Design review: a minibinder against prephenate dehydratase

The target is a prephenate dehydratase from Bacteroidota, an enzyme of phenylalanine biosynthesis. Its sequence, which may cover only one domain, is: MKNKKKVYTLGPKGSFHHLACVEYLGGQQEIEFCESFAGVFEAVRAGHLGWIALYNSLAGVVENHETEIEKNFTLLDEMDYEVKLCICAAPKTKLKELTKLYSHEKAFGESKRFTSEKLPKVEFIKCPSTSHAAQKVAQEKEENSAAICHAETAKFYGLEILANIPNKRKNETSFGLFAG

The starting design is a helical minibinder of 72 residues: NEELEDELRDLYKELRALIKSPDAKTPEGKEKIFETARRMRALMAKYKEDGGNAEMFDFMDNRLNRIMRRYR

Modelled complex:
């Protein structure tokens, strides 16, 4: 039997959107990836389902996603998903020996207190996403390098978690499932 | 305001769970659902009175209205 609907979300594979979507669906529906939120909305206009972030408890409203969905689409369901940032690396990498950290600029900001205390001399290297940083570290196996990413992404790429970055307050992102 | 935001989030999670429960349409389930919604609305009023963030208020208000509309 052919699948009538797919769930479209922001890529790449292993991204926060992807892994939250997997948690929500429990492996029951096919997930497709878009390079932009605009691509997700286009897929939903074409008759598929969309999965997109609406709100974060610390950062606030995500763009105009909820407004756009309320105006032009139908919000079917929601899920709050905990943001758990970590420092992760290839096996045998030691936290105090790190010389480089890869991540998205936003993740550096969220982890700044922790990293300034624990890793004051580490070079920060910007990546397009936390998932890209994790993928880079897993693939290139550069010595004494790590990524800051979501814990679920670290597990997805087979990286070891060297430290969990503590949340001062509950940090959750609300995702919405929506249709045309 | 941060503790109020956490409480609002927890109340919404509780409300969502109650509505998805098999018991949601029993008299006892309905009572719990409407009581939880009232508690959330009261806390939202306090949040706004205490100078809470307008975007957060609007987000939670939209969530609450939407979930209760669908419940009916």
């Amino acid at each position: 039997m052919k699948n009538k609907k797919k769930v479209y979300t922001l890529g790449p594979k292993g991204s926060f959107h992807h892994l939250a979507c997997v948690e929500y669906l429990g492996g029951q529906q096919e997930i497709e990836f878009c390079e932009s939120f605009a691509g997700v909305f286009e897929a939903v206009r074409a008759g598929h389902l969309g999965w997109i972030a609406l709100y974060n408890s610390l950062a606030g409203v995500v763009e105009n996603h909820e407004t756009e969905i309320e105006k032009n689409f139908t919000l079917l369901d929601e899920m709050d998903y905990e943001v758990k940032l970590c420092i992760c690396a290839a096996p045998k990498t030691k936290l105090k020996e790190l010389t480089k950290l890869y991540s998205h600029e936003k993740a550096f900001g969220e982890s700044k207190r922790f990293t300034s205390e624990k890793l004051p001399k580490v070079e920060f290297i910007k990546c397009p996403s936390t998932s890209h940083a994790a993928q880079k570290v897993a693939q290139e196996k550069e010595e004494n390098s790590a990524a800051i990413c979501h814990a679920e992404t670290a597990k997805f790429y087979g990286l070891e978690i060297l430290a969990n970055i503590p949340n001062k307050r509950k940090n959750e992102t609300s995702f919405g499932l929506f249709a045309g | 305001n941060e503790e109020l935001e956490d409480e609002l989030r927890d109340l919404y999670k509780e409300l969502r769970a109650l509505i998805k429960s098999p018991d949601a349409k029993t008299p006892e389930g309905k009572e719990k659902i409407f009581e939880t919604a009232r508690r959330m609305r009261a806390l939202m009023a306090k949040y706004k009175e205490d100078g809470g963030n307008a975007e957060m208020f609007d987000f939670m208000d939209n969530r609450l209205n939407r979930i209760m509309r669908r419940y009916r």

The site spans strands carrying the target's Tyr55, Val61, Leu75 through Asp80, Glu172 and Ser174. A target helix adds Glu66 and Glu70, and loops supply Ser57, Arg169 and Lys170. The binder meets this surface with its first and third helices. All structures and binding effects here are computed and, however plausible, have not been measured.

The first mutant, R63Y, comes out behind the starting design in the prediction. The binder's Arg63, on helix 3, forms salt bridges with the target's Glu78 and Asp80. Tyrosine has no positive charge to offer these carboxylates, which is the likely cost, though the mutant cannot be placed on the target with confidence.

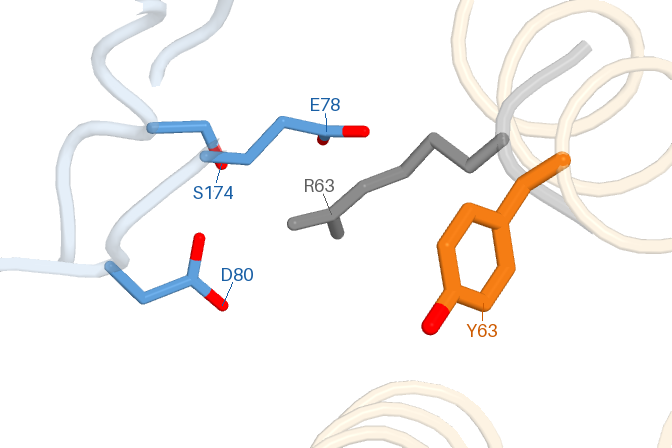
R63Y laid onto the earlier design's pose, with the old side chain in gray, the new one in orange and the target's Glu78, Asp80 and Ser174 in blue. In every panel, a dashed line is a polar contact in that particular model; only those that persist from model to model count as bonds in the text.

With M56F, predicted affinity is far higher, and this mutant becomes the incumbent. Both methionine and phenylalanine at this helix 3 position rest against the target's Tyr55. A rigid aromatic ring plausibly fits the tyrosine better than a flexible methionine does. The gain comes despite the loss of a hydrogen bond from the binder's Tyr12 to the target's Glu78.

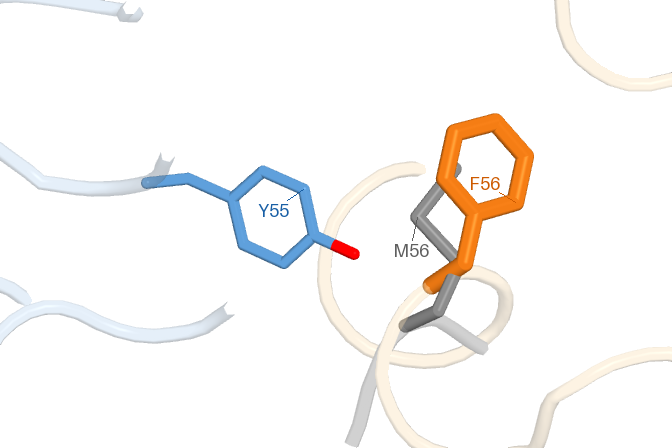
M56F beside the target's Tyr55.

R66Y is a much poorer predicted binder than the incumbent. The binder's Arg66, on helix 3, lies against the target's Glu66, Glu70 and Leu75 and pairs its charge with Glu66, Glu70 and Glu78. No reliable pose emerges with tyrosine, presumably because a neutral ring cannot balance this cluster of acids.

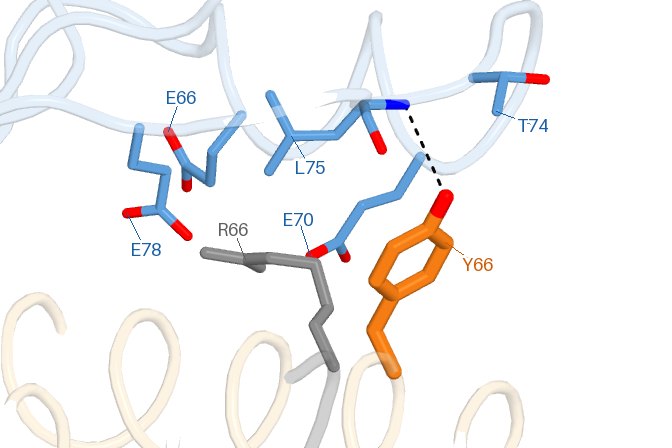
R66Y among the target's Glu66, Glu70, Leu75 and Glu78.

R63A is predicted to be very harmful. Alanine has neither the reach nor the charge to bridge to the target's Glu78 and Asp80, and the binder's placement becomes uncertain.

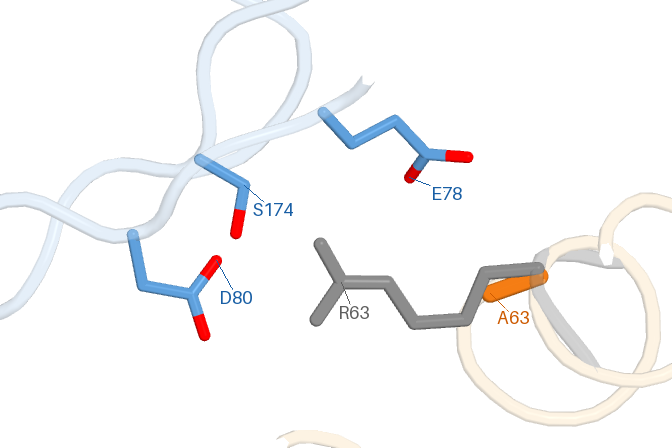
R63A overlaid on the earlier pose, near the target's Glu78, Asp80 and Ser174.

R66L falls far behind in the prediction. Leucine could in principle keep the arginine's nonpolar contact with the target's Leu75, but it cannot form the salt bridges. The mutant has no dependable pose, which suggests that hydrophobic bulk alone is insufficient here.

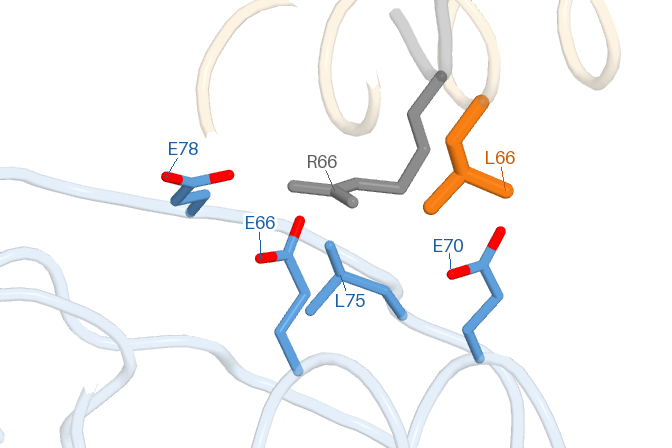
R66L with the target's Glu66, Glu70, Leu75 and Glu78.

For R63H, predicted affinity is lower than the incumbent's. In place of the salt bridges to the target's Glu78 and Asp80, histidine sits against Tyr55 and Asp80 and hydrogen-bonds to both. The binder also shifts: its Arg9 comes up against the target's like-charged Lys170, its Asn53 meets the target's Arg169, and its Glu2 and Lys13 lose some packing. Hydrogen bonds from a shorter, mostly neutral side chain appear to be an incomplete substitute for arginine.

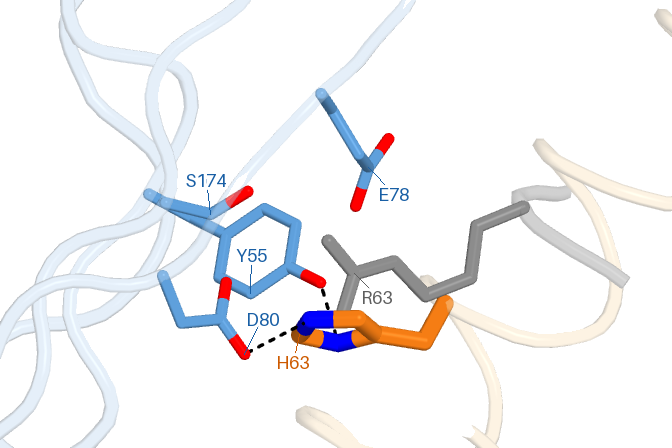
R63H with the target's Tyr55, Glu78, Asp80 and Ser174.

N62D makes a far poorer predicted binder. The binder's Asn62, on helix 3, only grazes the target's Glu66, yet aspartate there leaves the pose unresolved. Since the two side chains are nearly the same shape, repulsion from the glutamate is the likeliest cause.

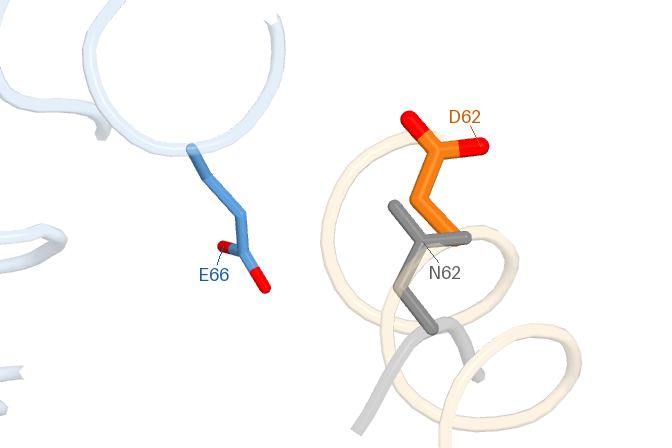
N62D next to the target's Glu66.

K13E sharply lowers predicted affinity. On helix 1, the binder's Lys13 lies along the target's Asp80 and forms a salt bridge with Glu172, while sitting close to the like charge of Lys170. Glutamate might suit that lysine but would face both acids. That repulsion probably dominates, although there is no trustworthy pose to confirm it.

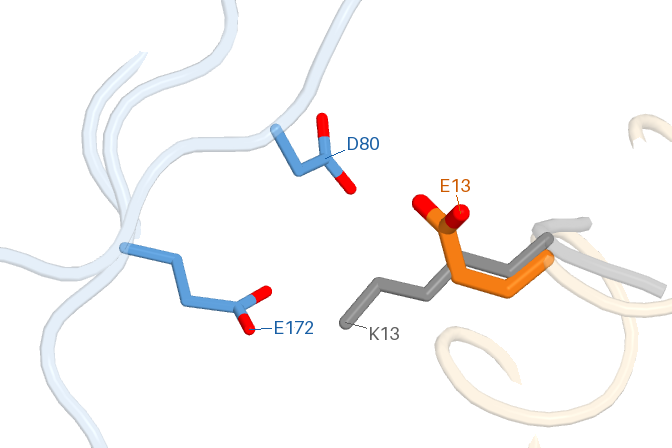
K13E superimposed on the earlier pose, with the target's Asp80 and Glu172.

L64F comes out ahead in the prediction and joins M56F in the incumbent. Neither leucine nor phenylalanine at this helix 3 position makes a consistent contact with the target, so the interface does not explain the gain. Better packing within the binder is one possibility.

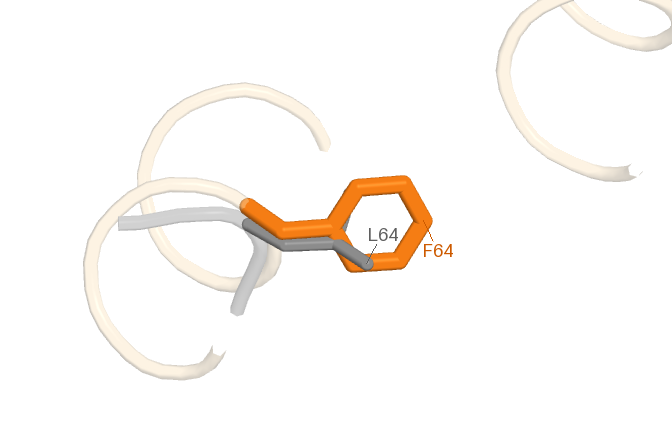
L64F, with no target residue near enough to draw.

I67L is predicted to be helpful and is also carried forward. This helix 3 residue has no lasting contact with the target before or after the edit. Leucine generally suits a helix better than the beta-branched isoleucine, so it may steady the segment bearing the binder's Arg63 and Arg66.

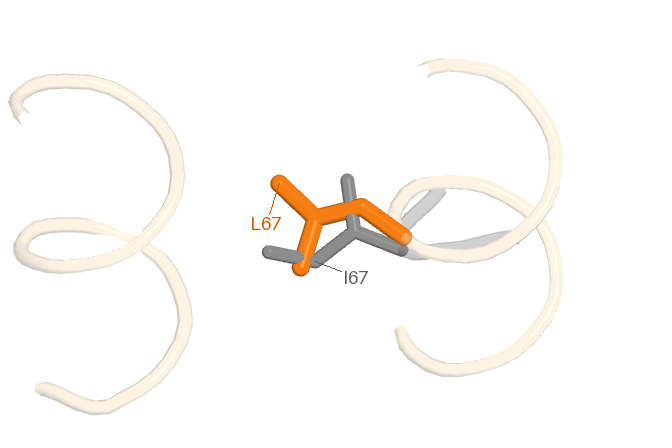
I67L, with no target residue within drawing range.

R9E ends up far behind the new incumbent in the prediction. The binder's Arg9, on helix 1, pairs with the target's Glu172 despite the nearby positive charge of Arg169. Glutamate gives up that bridge and touches the target's Tyr55 instead. Elsewhere, the binder's Glu5 loses a salt bridge to the target's Arg169, and the binder's Arg16 trades its bridge to Asp77 and its hydrogen bond to the Glu78 backbone for a bridge to Glu78. Renewed contact between the binder's Tyr12 and that same glutamate apparently cannot make up the difference.

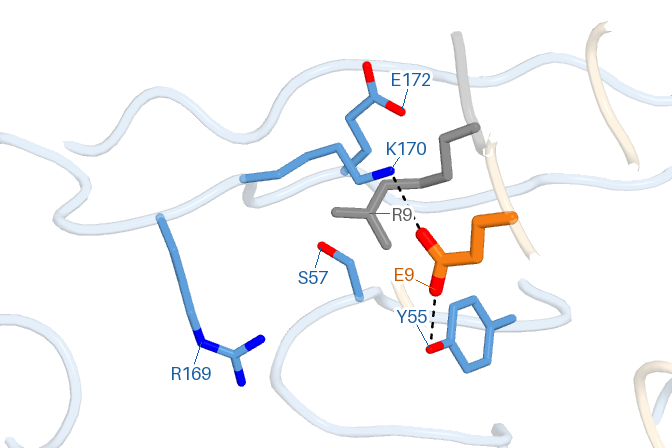
R9E with the target's Tyr55, Arg169, Lys170 and Glu172.

R63T is predicted to be strongly harmful. Threonine is short, uncharged and poorly suited to helices, and with the bridges to the target's Glu78 and Asp80 gone, no convincing pose remains. Polarity alone seems not to be enough at this position.

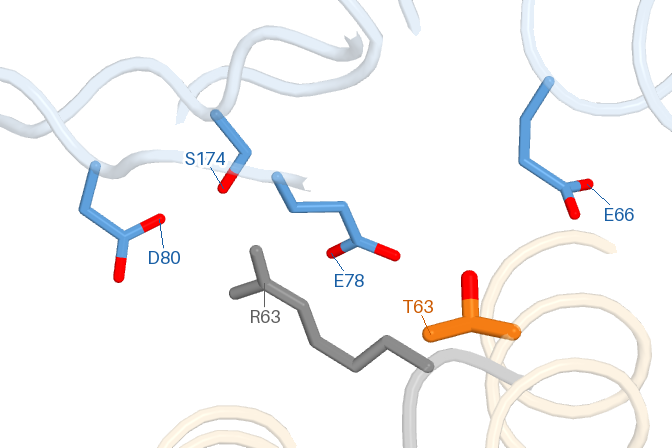
R63T near the target's Glu66, Glu78, Asp80 and Ser174.

Predicted affinity is far lower with R66E. The edit puts a negative charge where arginine bridges the target's Glu66, Glu70 and Glu78, and the binder can no longer be placed reliably. Repulsion may contribute, but the neutral replacements also fare badly, which points to the missing arginine as the common cause.

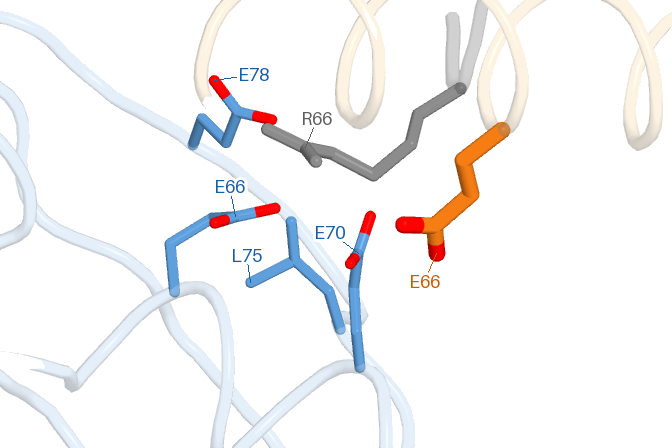
R66E among the target's Glu66, Glu70, Leu75 and Glu78.

E2S is predicted to be harmless but no improvement, so the incumbent stays. Near the start of helix 1, serine keeps the glutamate's contact with the target's Arg169 while losing the salt bridge. That charge pair seems to contribute little.

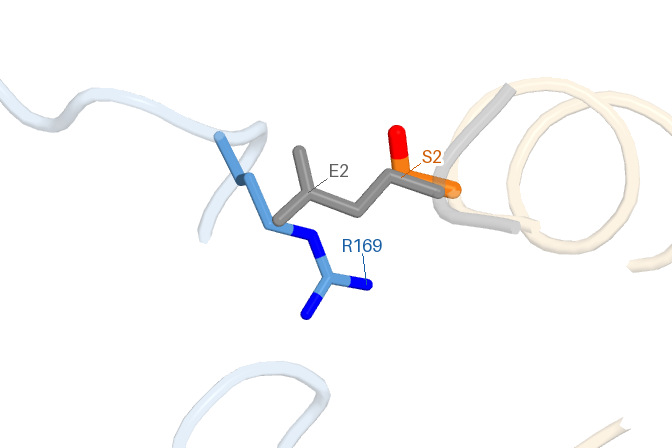
E2S beside the target's Arg169.

D6W comes out about level in the prediction and is not kept. In the incumbent, Asp6 on helix 1 only brushes the target's Arg169 and Lys170, whereas tryptophan settles against Ser57, Lys170 and Glu172. The binder's Arg9 gains contact with the target's Ser57 and is no longer close to Arg169, but the binder's Glu5 loses its bridge to that arginine. The gains and losses may simply cancel.

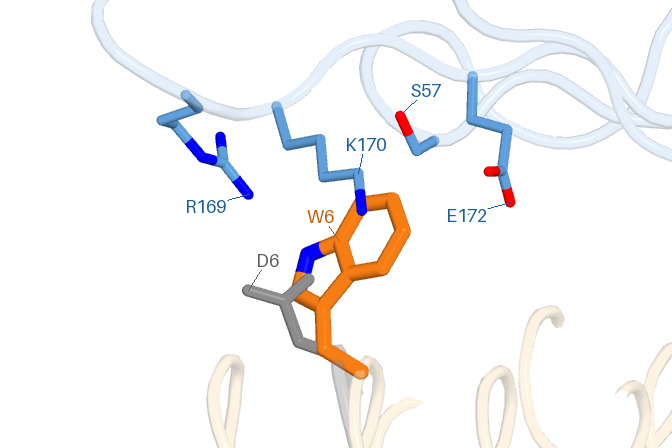
D6W with the target's Ser57, Arg169, Lys170 and Glu172.

The best design overall is M56F+L64F+I67L, a far better predicted binder than the start, with a confidently modelled interface. Its sequence is: NEELEDELRDLYKELRALIKSPDAKTPEGKEKIFETARRMRALMAKYKEDGGNAEFFDFMDNRFNRLMRRYR

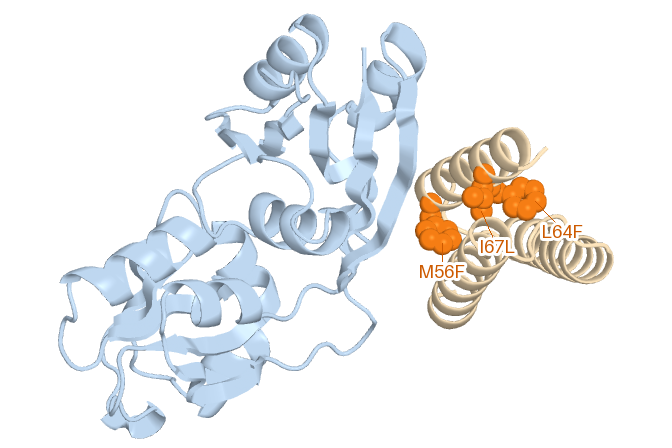
The whole final complex, with the target in pale blue, the binder in pale orange and the side chains that differ from the start as orange spheres.

Against this target, the predictions favor long, positively charged side chains facing the site's acids. On binder helix 3, that means Arg63 for the target's Glu78 and Asp80, and Arg66 for its Glu66, Glu70 and Glu78. On helix 1, it means Arg9 and Lys13 for the target's Glu172. The binder's Arg16 and Lys20 also pair with the target's Asp77, and Arg70 with Glu78, but no mutant tests these three positions.

The target's Tyr55 is predicted to prefer phenylalanine to methionine at binder position 56, alongside the untested Phe59. Away from direct contact, the predictions favor Phe64 and Leu67 in the binder, while positions 2 and 6 each tolerate the one substitution tried. They weigh against replacing Arg63 or Arg66, whether with small, polar, hydrophobic or aromatic residues, and against acidic side chains at binder positions 9, 13, 62 and 66.